# Side-chain swaps in a minibinder against a bacterial DUF523 domain-containing protein

The target is a bacterial DUF523 domain-containing protein, or possibly one domain of it.

Target sequence: MKKFLLSTCLAGENVRYDGGNNKIENAAFQRLVDAGLAVTACPEVDAGLSAPRRPCEIKGEGGGCAVLEGRAEVYGDDGQHLTEPFVKGAHMTLAKARENGCAAALLKHRSPSCGSTLIYDGTFSGVKIIGKGVTAALLAANGIRLFSEETLEEFLKYMEE

Starting minibinder, 63 residues: SKHNFSPETEIEILLGLIVFVIRRIFRRLPEGKEKNGSYFNSKDIRLLIRLLRELIRTIRIAQ

Here is the predicted structure of the unmutated complex.
Amino acid sequence: MKKFLLSTCLAGENVRYDGGNNKIENAAFQRLVDAGLAVTACPEVDAGLSAPRRPCEIKGEGGGCAVLEGRAEVYGDDGQHLTEPFVKGAHMTLAKARENGCAAALLKHRSPSCGSTLIYDGTFSGVKIIGKGVTAALLAANGIRLFSEETLEEFLKYMEE
Amino acid sequence: SKHNFSPETEIEILLGLIVFVIRRIFRRLPEGKEKNGSYFNSKDIRLLIRLLRELIRTIRIAQ
Repeated sequence: MKKFLLSTCLAGENVRYDGGNNKIENAAFQRLVDAGLAVTACPEVDAGLSAPRRPCEIKGEGGGCAVLEGRAEVYGDDGQHLTEPFVKGAHMTLAKARENGCAAALLKHRSPSCGSTLIYDGTFSGVKIIGKGVTAALLAANGIRLFSEETLEEFLKYMEE
Repeated sequence: SKHNFSPETEIEILLGLIVFVIRRIFRRLPEGKEKNGSYFNSKDIRLLIRLLRELIRTIRIAQ
């Protein structure tokens, strides 16, 4: 039976920036969690950021890949520079995935850490662009297959293989 | 939540951060000197030294 990485808010823990969660209510998914296959991570909280906290976006072109390469930065909407904790959380999350043999991750969509396909553009205006969050980019670069709650059915099919 | 990684896992995380800081230092190398006469961003150098000290400490624990 194969373990998978799961964004902690999708497991129902209150680690969102606003103190909420994004619990997935799907019965087939919950059976995987109840079977002990989910390894949870919240890169931001794991690296020491609070819940609640100010919302964050990546500033600069290239998303999480650019952050990892030193070409972009992560800021809170209050101007706080947060690149280092985001990169630390990404490496903590990769370490969890490796330690537990996770070949796949189910990550919160549009998150500056976990977004697998879309992220916000750094203007704090609700504008979305194609890109990965910092943790998502690191996981993908290390061969971990990415899913989100928007591709839950594809994830469930993957787990059945 | 609270995470107690093994020393070996902490070394992996520290190496990842060290590689990141090194990449940032070389990405930020200006085509000229910084105003203080240095080619290197001083915050990046201090962070790198801090991470290297933590790495050495963690390696000693893992022995």

Nothing here was measured in a lab: every structure and every outcome is a computed prediction.

## Step 1: E12D and L47R

E12D shortens an acidic side chain in the binder's first helix that has no lasting contact with the target. L47R replaces a leucine in the second helix that only grazes the target's Glu84. The pair ranks about level with the starting sequence, which remains the working design. Asp12 stays clear of the target, while Arg47 lies against Glu84 and forms a salt bridge. The binder's Arg24 already pairs with that glutamate, so another partner may add little.

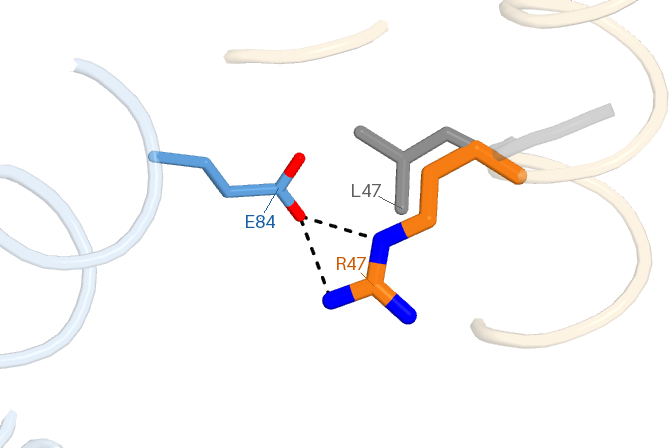
L47R beside the target's Glu84, with the old side chain in gray, the new one in orange and target residues in blue. Each close-up shows one of several predicted models, with close polar atoms joined by dashes; a bond that most other predictions lack is treated as absent in the text.

## Step 2: F5L and L47I

The binder's Phe5, in the loop before the first helix, rests against the target's Met92 and Lys96, and Leu47 brushes Glu84. With F5L and L47I, the modelled interface deteriorates, and both swaps are dropped. Ile47 is as marginal as the leucine, but Leu5 comes away from the target. The binder's Thr9 also loses its hydrogen bond to the target's Glu99, although Glu12 now reaches the target's Ala95. Loosening at this end may be the cause, but the two swaps cannot be separated.

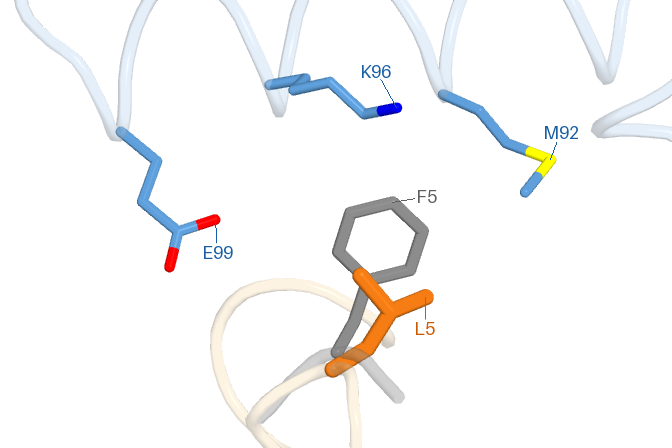
F5L with the target's Met92, Lys96 and Glu99.

## Step 3: F5Y and I13L

F5Y adds a hydroxyl to the ring that meets the target's Met92 and Lys96. I13L moves the branch point of a first-helix side chain seated against the target's His91, Met92 and Ala95. Predicted affinity is lower, so the working design stands.

The contacts do not explain the loss. Tyr5 hydrogen-bonds to the Met92 backbone and touches Ala95 and Lys96, and Leu13 keeps the isoleucine's partners. The binder even gains a hydrogen bond from Ser6 to the target's Glu99 and a contact from Leu17 to His91. More contacts need not mean a better fit.

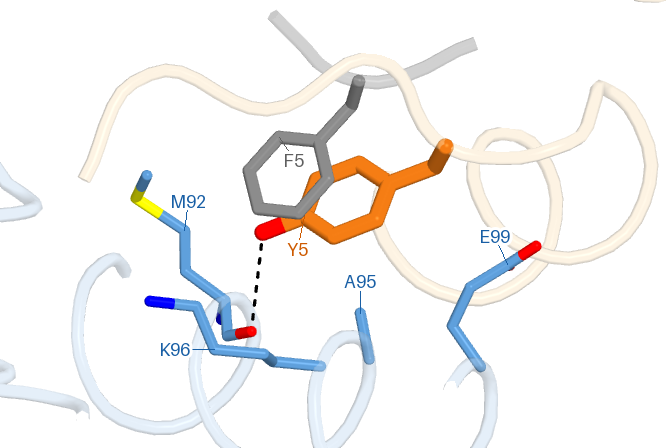
F5Y with the target's Met92, Ala95, Lys96 and Glu99.

## Step 4: L17D

Leu17, midway along the binder's first helix, sits against the target's Val87 and Lys88. L17D, which puts a short acid there, is predicted to weaken binding severely and is discarded. The binder can no longer be placed reliably on the target. A nearby lysine might seem to invite an aspartate, but much of a lysine side chain is hydrocarbon. The swap probably removes nonpolar packing and forces a charge into a spot with little water.

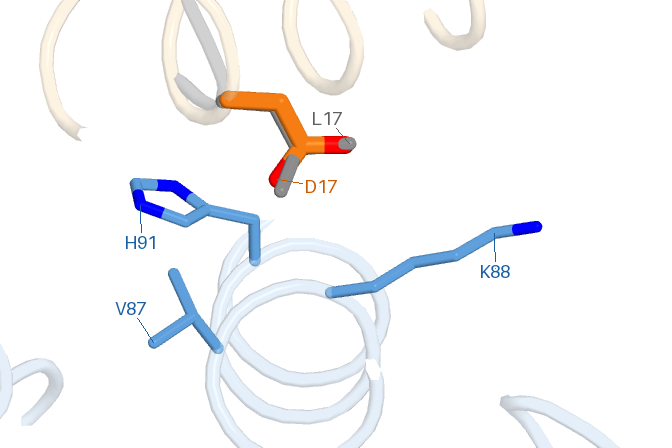
L17D, laid onto the earlier design's pose, with the target's Val87, Lys88 and His91.

## Step 5: L17N and R24Y

L17N offers the target's Val87 and Lys88 a neutral amide in place of leucine, and R24Y replaces the first-helix arginine that pairs with the target's Glu84. The variant ranks far lower, and neither swap is kept. Again there is no trustworthy binding arrangement to inspect. Tyr24 may contribute, but the resemblance to L17D suggests that position 17 objects to small polar groups even when they are uncharged.

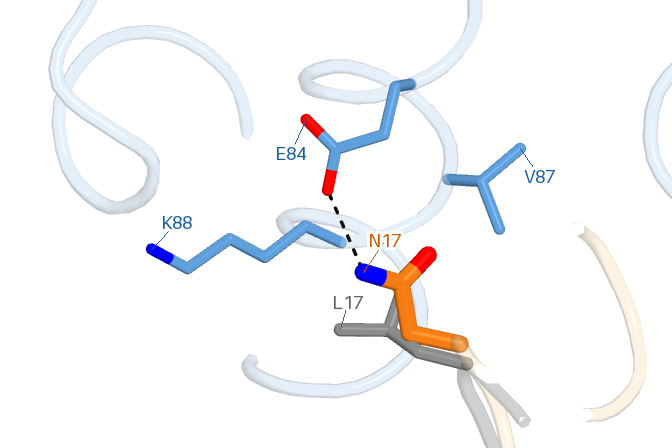
L17N with the target's Glu84, Val87 and Lys88.

## Step 6: H3N

His3, in the binder's opening loop, makes only glancing contact with the target's Asp46 and Met92. H3N leaves predicted affinity essentially unchanged and is not adopted. Asn3 settles against Met92, but a small contact from a presumably mobile chain end seems to be worth little.

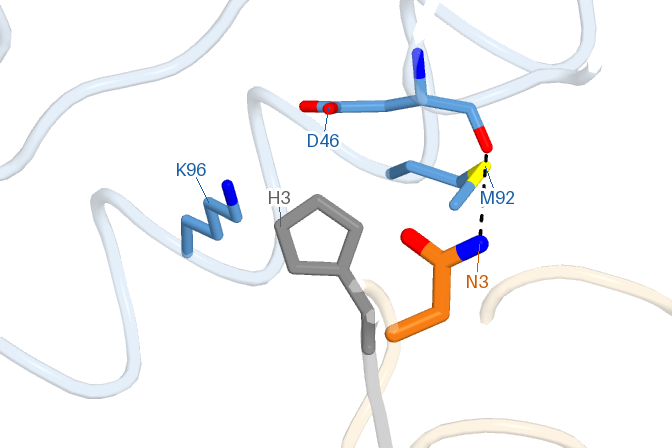
H3N with the target's Asp46, Met92 and Lys96.

## Step 7: R27D

Late in the first helix, the binder's Arg27 lies across the target's loop residues Gly70 and Arg71, bringing two positive charges close together. R27D reverses the binder's charge there. The swap is predicted to diminish binding, so the arginine stays. Asp27 only skims the target's Glu69, Gly70 and Arg71 and forms no salt bridge. Covering this loop appears to matter more than complementing Arg71, and the acidic Glu69 may also be an unwelcome neighbor.

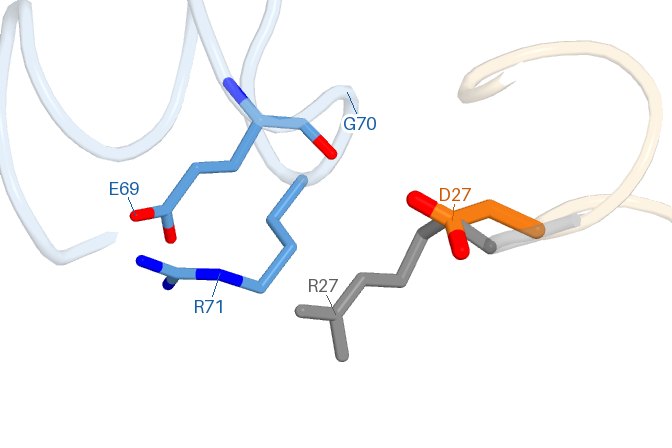
R27D with the target's Glu69, Gly70 and Arg71.

## Step 8: F5R

F5R trades the binder's ring against the target's Met92 and Lys96 for a long, charged side chain. The modelled interface holds steady, and the working design keeps Phe5. Arg5 retains just a faint contact with Met92, while the binder's Glu12 moves against the target's Ala95. The ring is evidently replaceable, which cautions against blaming position 5 alone for the losses in steps 2 and 3.

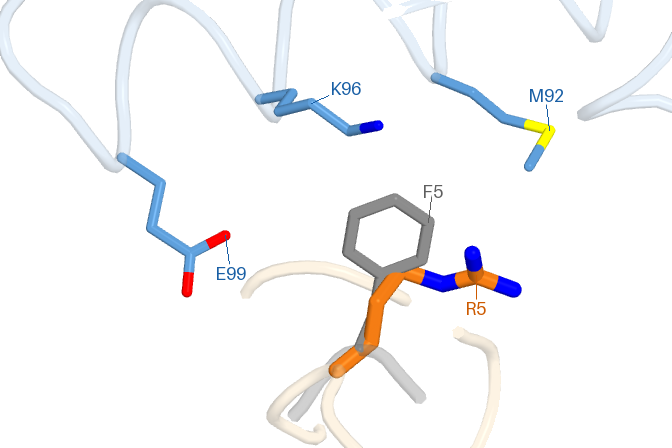
F5R with the target's Met92, Lys96 and Glu99.

## Step 9: I13S

The binder's Ile13 covers the target's His91, Met92 and Ala95, and I13S makes it small and polar. This variant ranks lower and is set aside. Ser13 still meets His91 and Met92 but no longer reaches Ala95.

Other binder residues adjust: Phe5 touches the target's Asp46, Ser6 hydrogen-bonds to Glu99, Glu12 contacts Ala95, and Arg27 draws away from Arg71. These shifts apparently cannot replace the isoleucine's nonpolar bulk. Shape may count too, since the variant carrying Leu13 also lost ground.

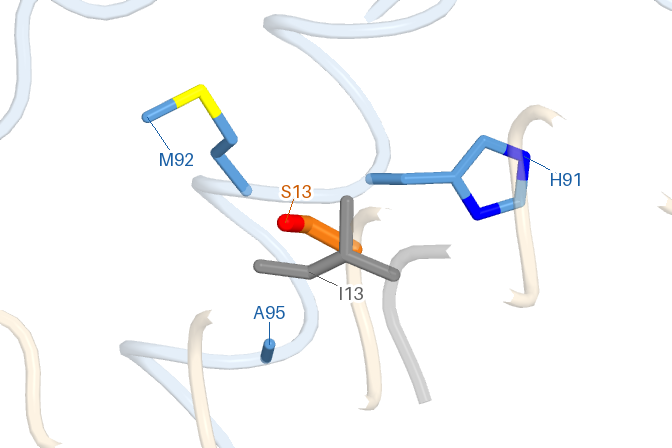
I13S with the target's His91, Met92 and Ala95.

## Step 10: L17S and F20E

Leu17 and Phe20 lie a turn apart on the binder, the first against the target's Val87 and Lys88, the second against Leu68, Thr83 and Val87. With L17S and F20E, predicted affinity is much lower, and the pair is rejected. No dependable pose emerges, probably because the nonpolar patch around Val87 loses its cover. Polar swaps at position 17 have accompanied such a loss before, so the share due to F20E is unknown.

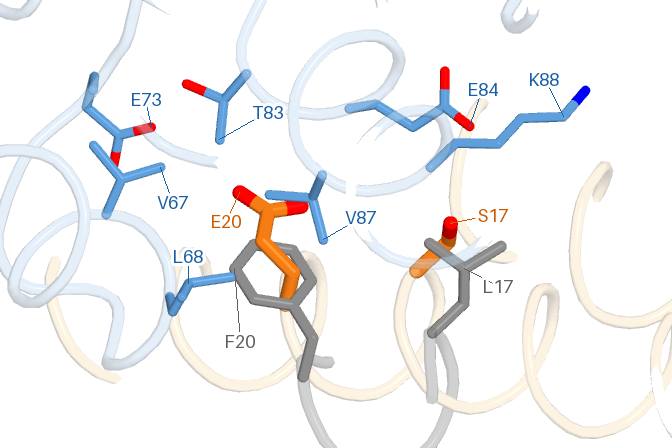
F20E and L17S with the target's Val67, Leu68, Glu73, Thr83, Glu84, Val87 and Lys88.

## Step 11: E12N

E12N removes the charge from the binder's Glu12, which has no persistent partner on the target. The ranking hardly moves, and the glutamate is retained. Asn12 is just as unengaged, as Asp12 was, so this position probably lies at the edge of the interface.

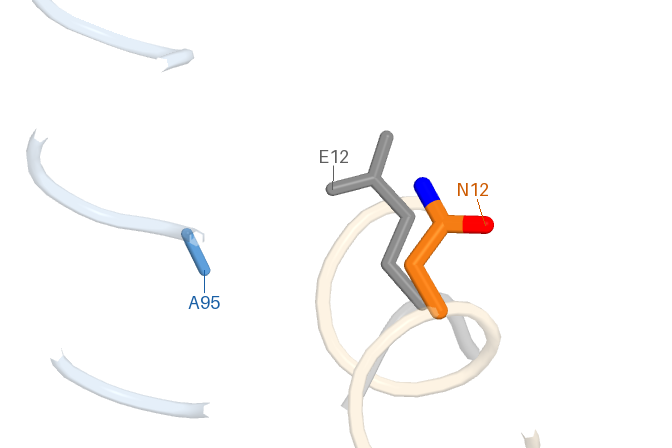
E12N with the target's Ala95.

## Step 12: R24L

R24L puts a leucine where the binder's Arg24 forms a salt bridge with the target's Glu84. It is predicted to leave binding about the same, and the working design is unchanged. Leu24 leans on the target's Gly70, and the binder's Arg50 takes over the bridge to Glu84. The binder's Arg23 also contacts the target's Glu69 and hydrogen-bonds to the Leu68 backbone. The neighboring arginines seem to make up for the one removed.

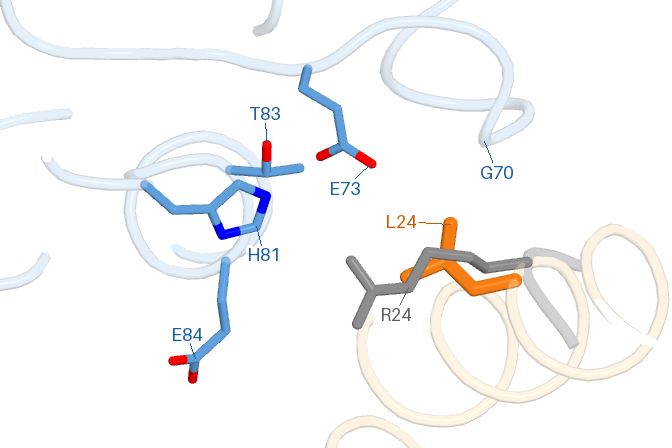
R24L with the target's Gly70, Glu73, His81, Thr83 and Glu84.

## Step 13: R27W

R27W places a broad aromatic ring where the binder's Arg27 lies over the target's Gly70 and the like-charged Arg71. The modelled interface improves, and this variant becomes the working design. Trp27 keeps both contacts without the repulsion. Glycine leaves the backbone exposed to a flat ring, and an indole can sit favorably beside an arginine, so tryptophan plausibly supplies the coverage that aspartate lacked.

Elsewhere, the binder's Arg23 reaches the target's Glu69, Arg24 meets Gly70, and His3 hydrogen-bonds to Glu99.

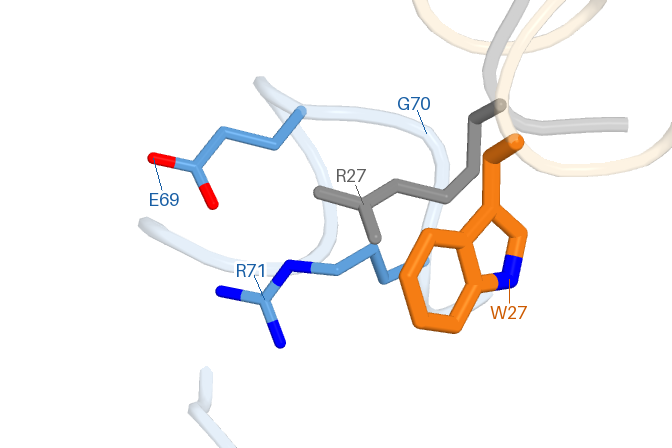
R27W with the target's Glu69, Gly70 and Arg71.

## Step 14: L17M and P30R

L17M gives the binder a longer, unbranched nonpolar side chain where leucine meets the target's Val87 and Lys88. P30R replaces a proline at the end of the first helix that stays off the target. Together they are predicted to boost binding, and both join Trp27 in the working design.

Met17 keeps the same partners, Arg30 finds none, and the hydrogen bond from the binder's His3 to the target's Glu99 disappears, so the contacts offer no clear explanation. Methionine may mold better to the surface, or losing proline may favor the helix, but neither swap is tested alone.

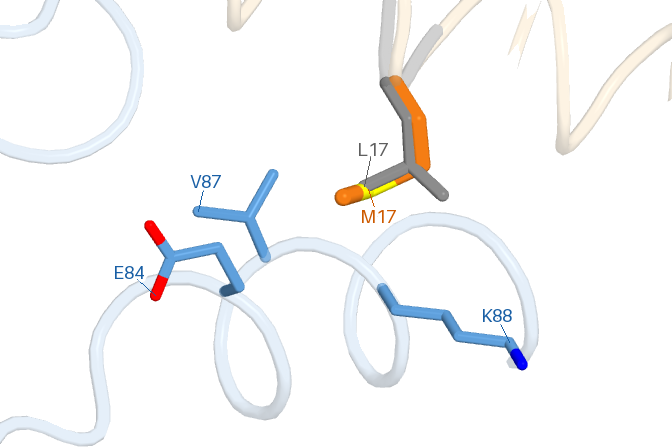
L17M with the target's Glu84, Val87 and Lys88.

## Step 15: H3N and I61A

The binder's His3 now just brushes the target's Met92, and Ile61, late in the second helix, is out of contact. H3N with I61A ranks about the same as the working design and is not carried forward. Asn3 touches the target's Asp46 and Met92, while Ala61 remains unengaged. As in step 6, closer contact from position 3 brings no evident benefit.

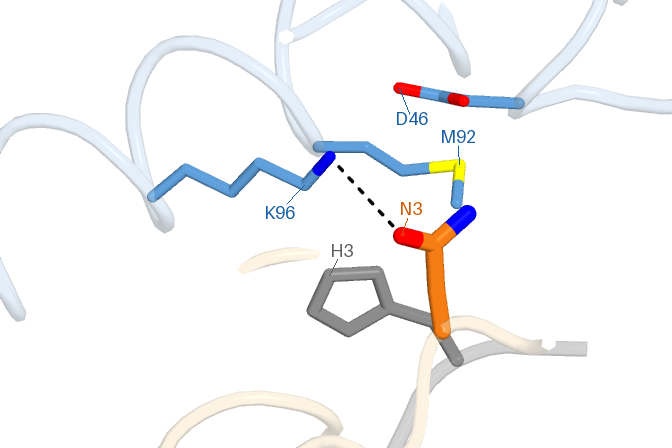
H3N with the target's Asp46, Met92 and Lys96.

## Step 16: R24I and W27Y

In the working design, Arg24 touches the target's Gly70 and forms salt bridges with Glu73 and Glu84, while Trp27 covers Gly70 and Arg71. The combination of R24I and W27Y is predicted to weaken binding, so both residues stay as they were.

Tyr27 keeps the loop contacts, but Ile24 loses the bridges and scarcely reaches Gly70. The binder's Arg50 and Leu47 engage the target's Glu84, while Thr9 packs less closely with Glu99 and Arg23 leaves Glu69. Since R24L was tolerated earlier, lost charge may not be the whole story: isoleucine's shape or the smaller ring could also be responsible.

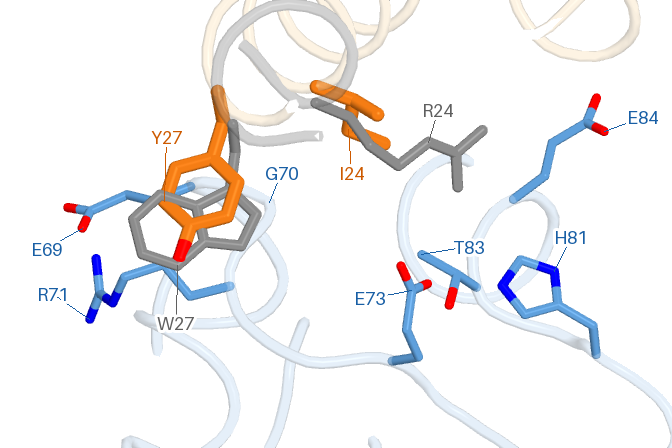
R24I and W27Y with the target's Glu69, Gly70, Arg71, Glu73, His81, Thr83 and Glu84.

## Step 17: V19R and I25M

V19R and I25M alter positions in the binder's first helix that make no regular contact with the target. Predicted affinity is much the same, and neither swap is taken up. Arg19 and Met25 also stay off the target, which probably explains why even an added charge goes unnoticed.

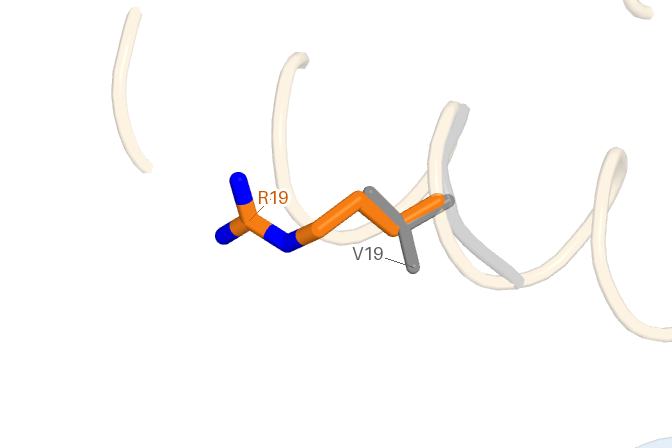
V19R, with no target residue close enough to be drawn.

## Step 18: T9A and R23K

In the first helix, the binder's Thr9 touches and hydrogen-bonds to the target's Glu99, and Arg23 rests against Glu69. With T9A and R23K, the modelled interface is about as good as before, and the working design stands. Ala9 still touches Glu99, and the binder's Ser6 now hydrogen-bonds to that glutamate through both backbone and side chain. Lys23 keeps the Glu69 contact and adds a salt bridge. These polar interactions look interchangeable, though opposing effects of the two swaps could also cancel.

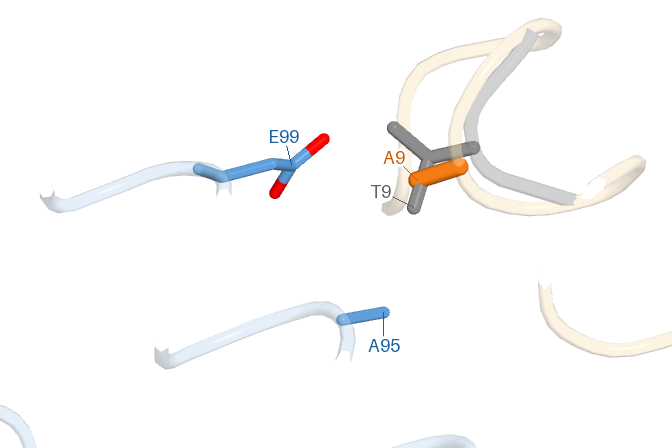
T9A with the target's Ala95 and Glu99.

## The final design and what the target wants

The best design is the one from step 14, carrying L17M, R27W and P30R. It ranks far higher than the start, and its interface is predicted with confidence.

Final sequence: SKHNFSPETEIEILLGMIVFVIRRIFWRLREGKEKNGSYFNSKDIRLLIRLLRELIRTIRIAQ

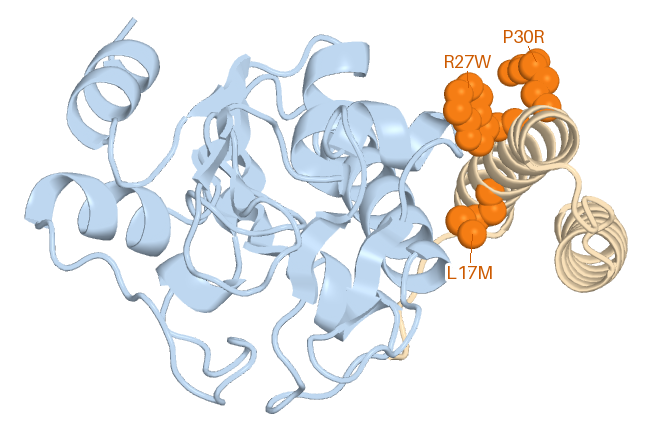
The whole final complex, with the target in pale blue, the binder in pale orange and the side chains that differ from the start as orange spheres.

The predictions favor a helix that presents a nonpolar stripe at binder positions 13, 17 and 20. Isoleucine suits position 13, against the target's His91, Met92 and Ala95. Position 17 wants leucine or methionine against Val87 and Lys88. Phe20, over the target's Leu68, Thr83 and Val87, is worth keeping, although it was never changed alone. At position 27, tryptophan over the target's Gly70 and Arg71 is the only swap shown to improve the ranking by itself.

Around this stripe, the modelled interface uses the binder's Arg24 and Arg28 to meet the target's Glu73, with Arg24 also reaching Glu84, and Arg23 to contact Glu69. Thr9 hydrogen-bonds to the target's Glu99, and Phe5 rests on Met92, Lys96 and Glu99. Several of these outer contacts appear replaceable, and extra salt bridges or hydrogen bonds bring no dependable gain. Binder positions 3, 12, 19, 25 and 61 seem indifferent to the swaps tried.

Above all, the predictions argue against small polar or acidic residues at position 17, and they also disfavor serine at 13 and aspartate at 27. Keeping the target's nonpolar patch and glycine loop covered appears to matter more than matching its nearby charges.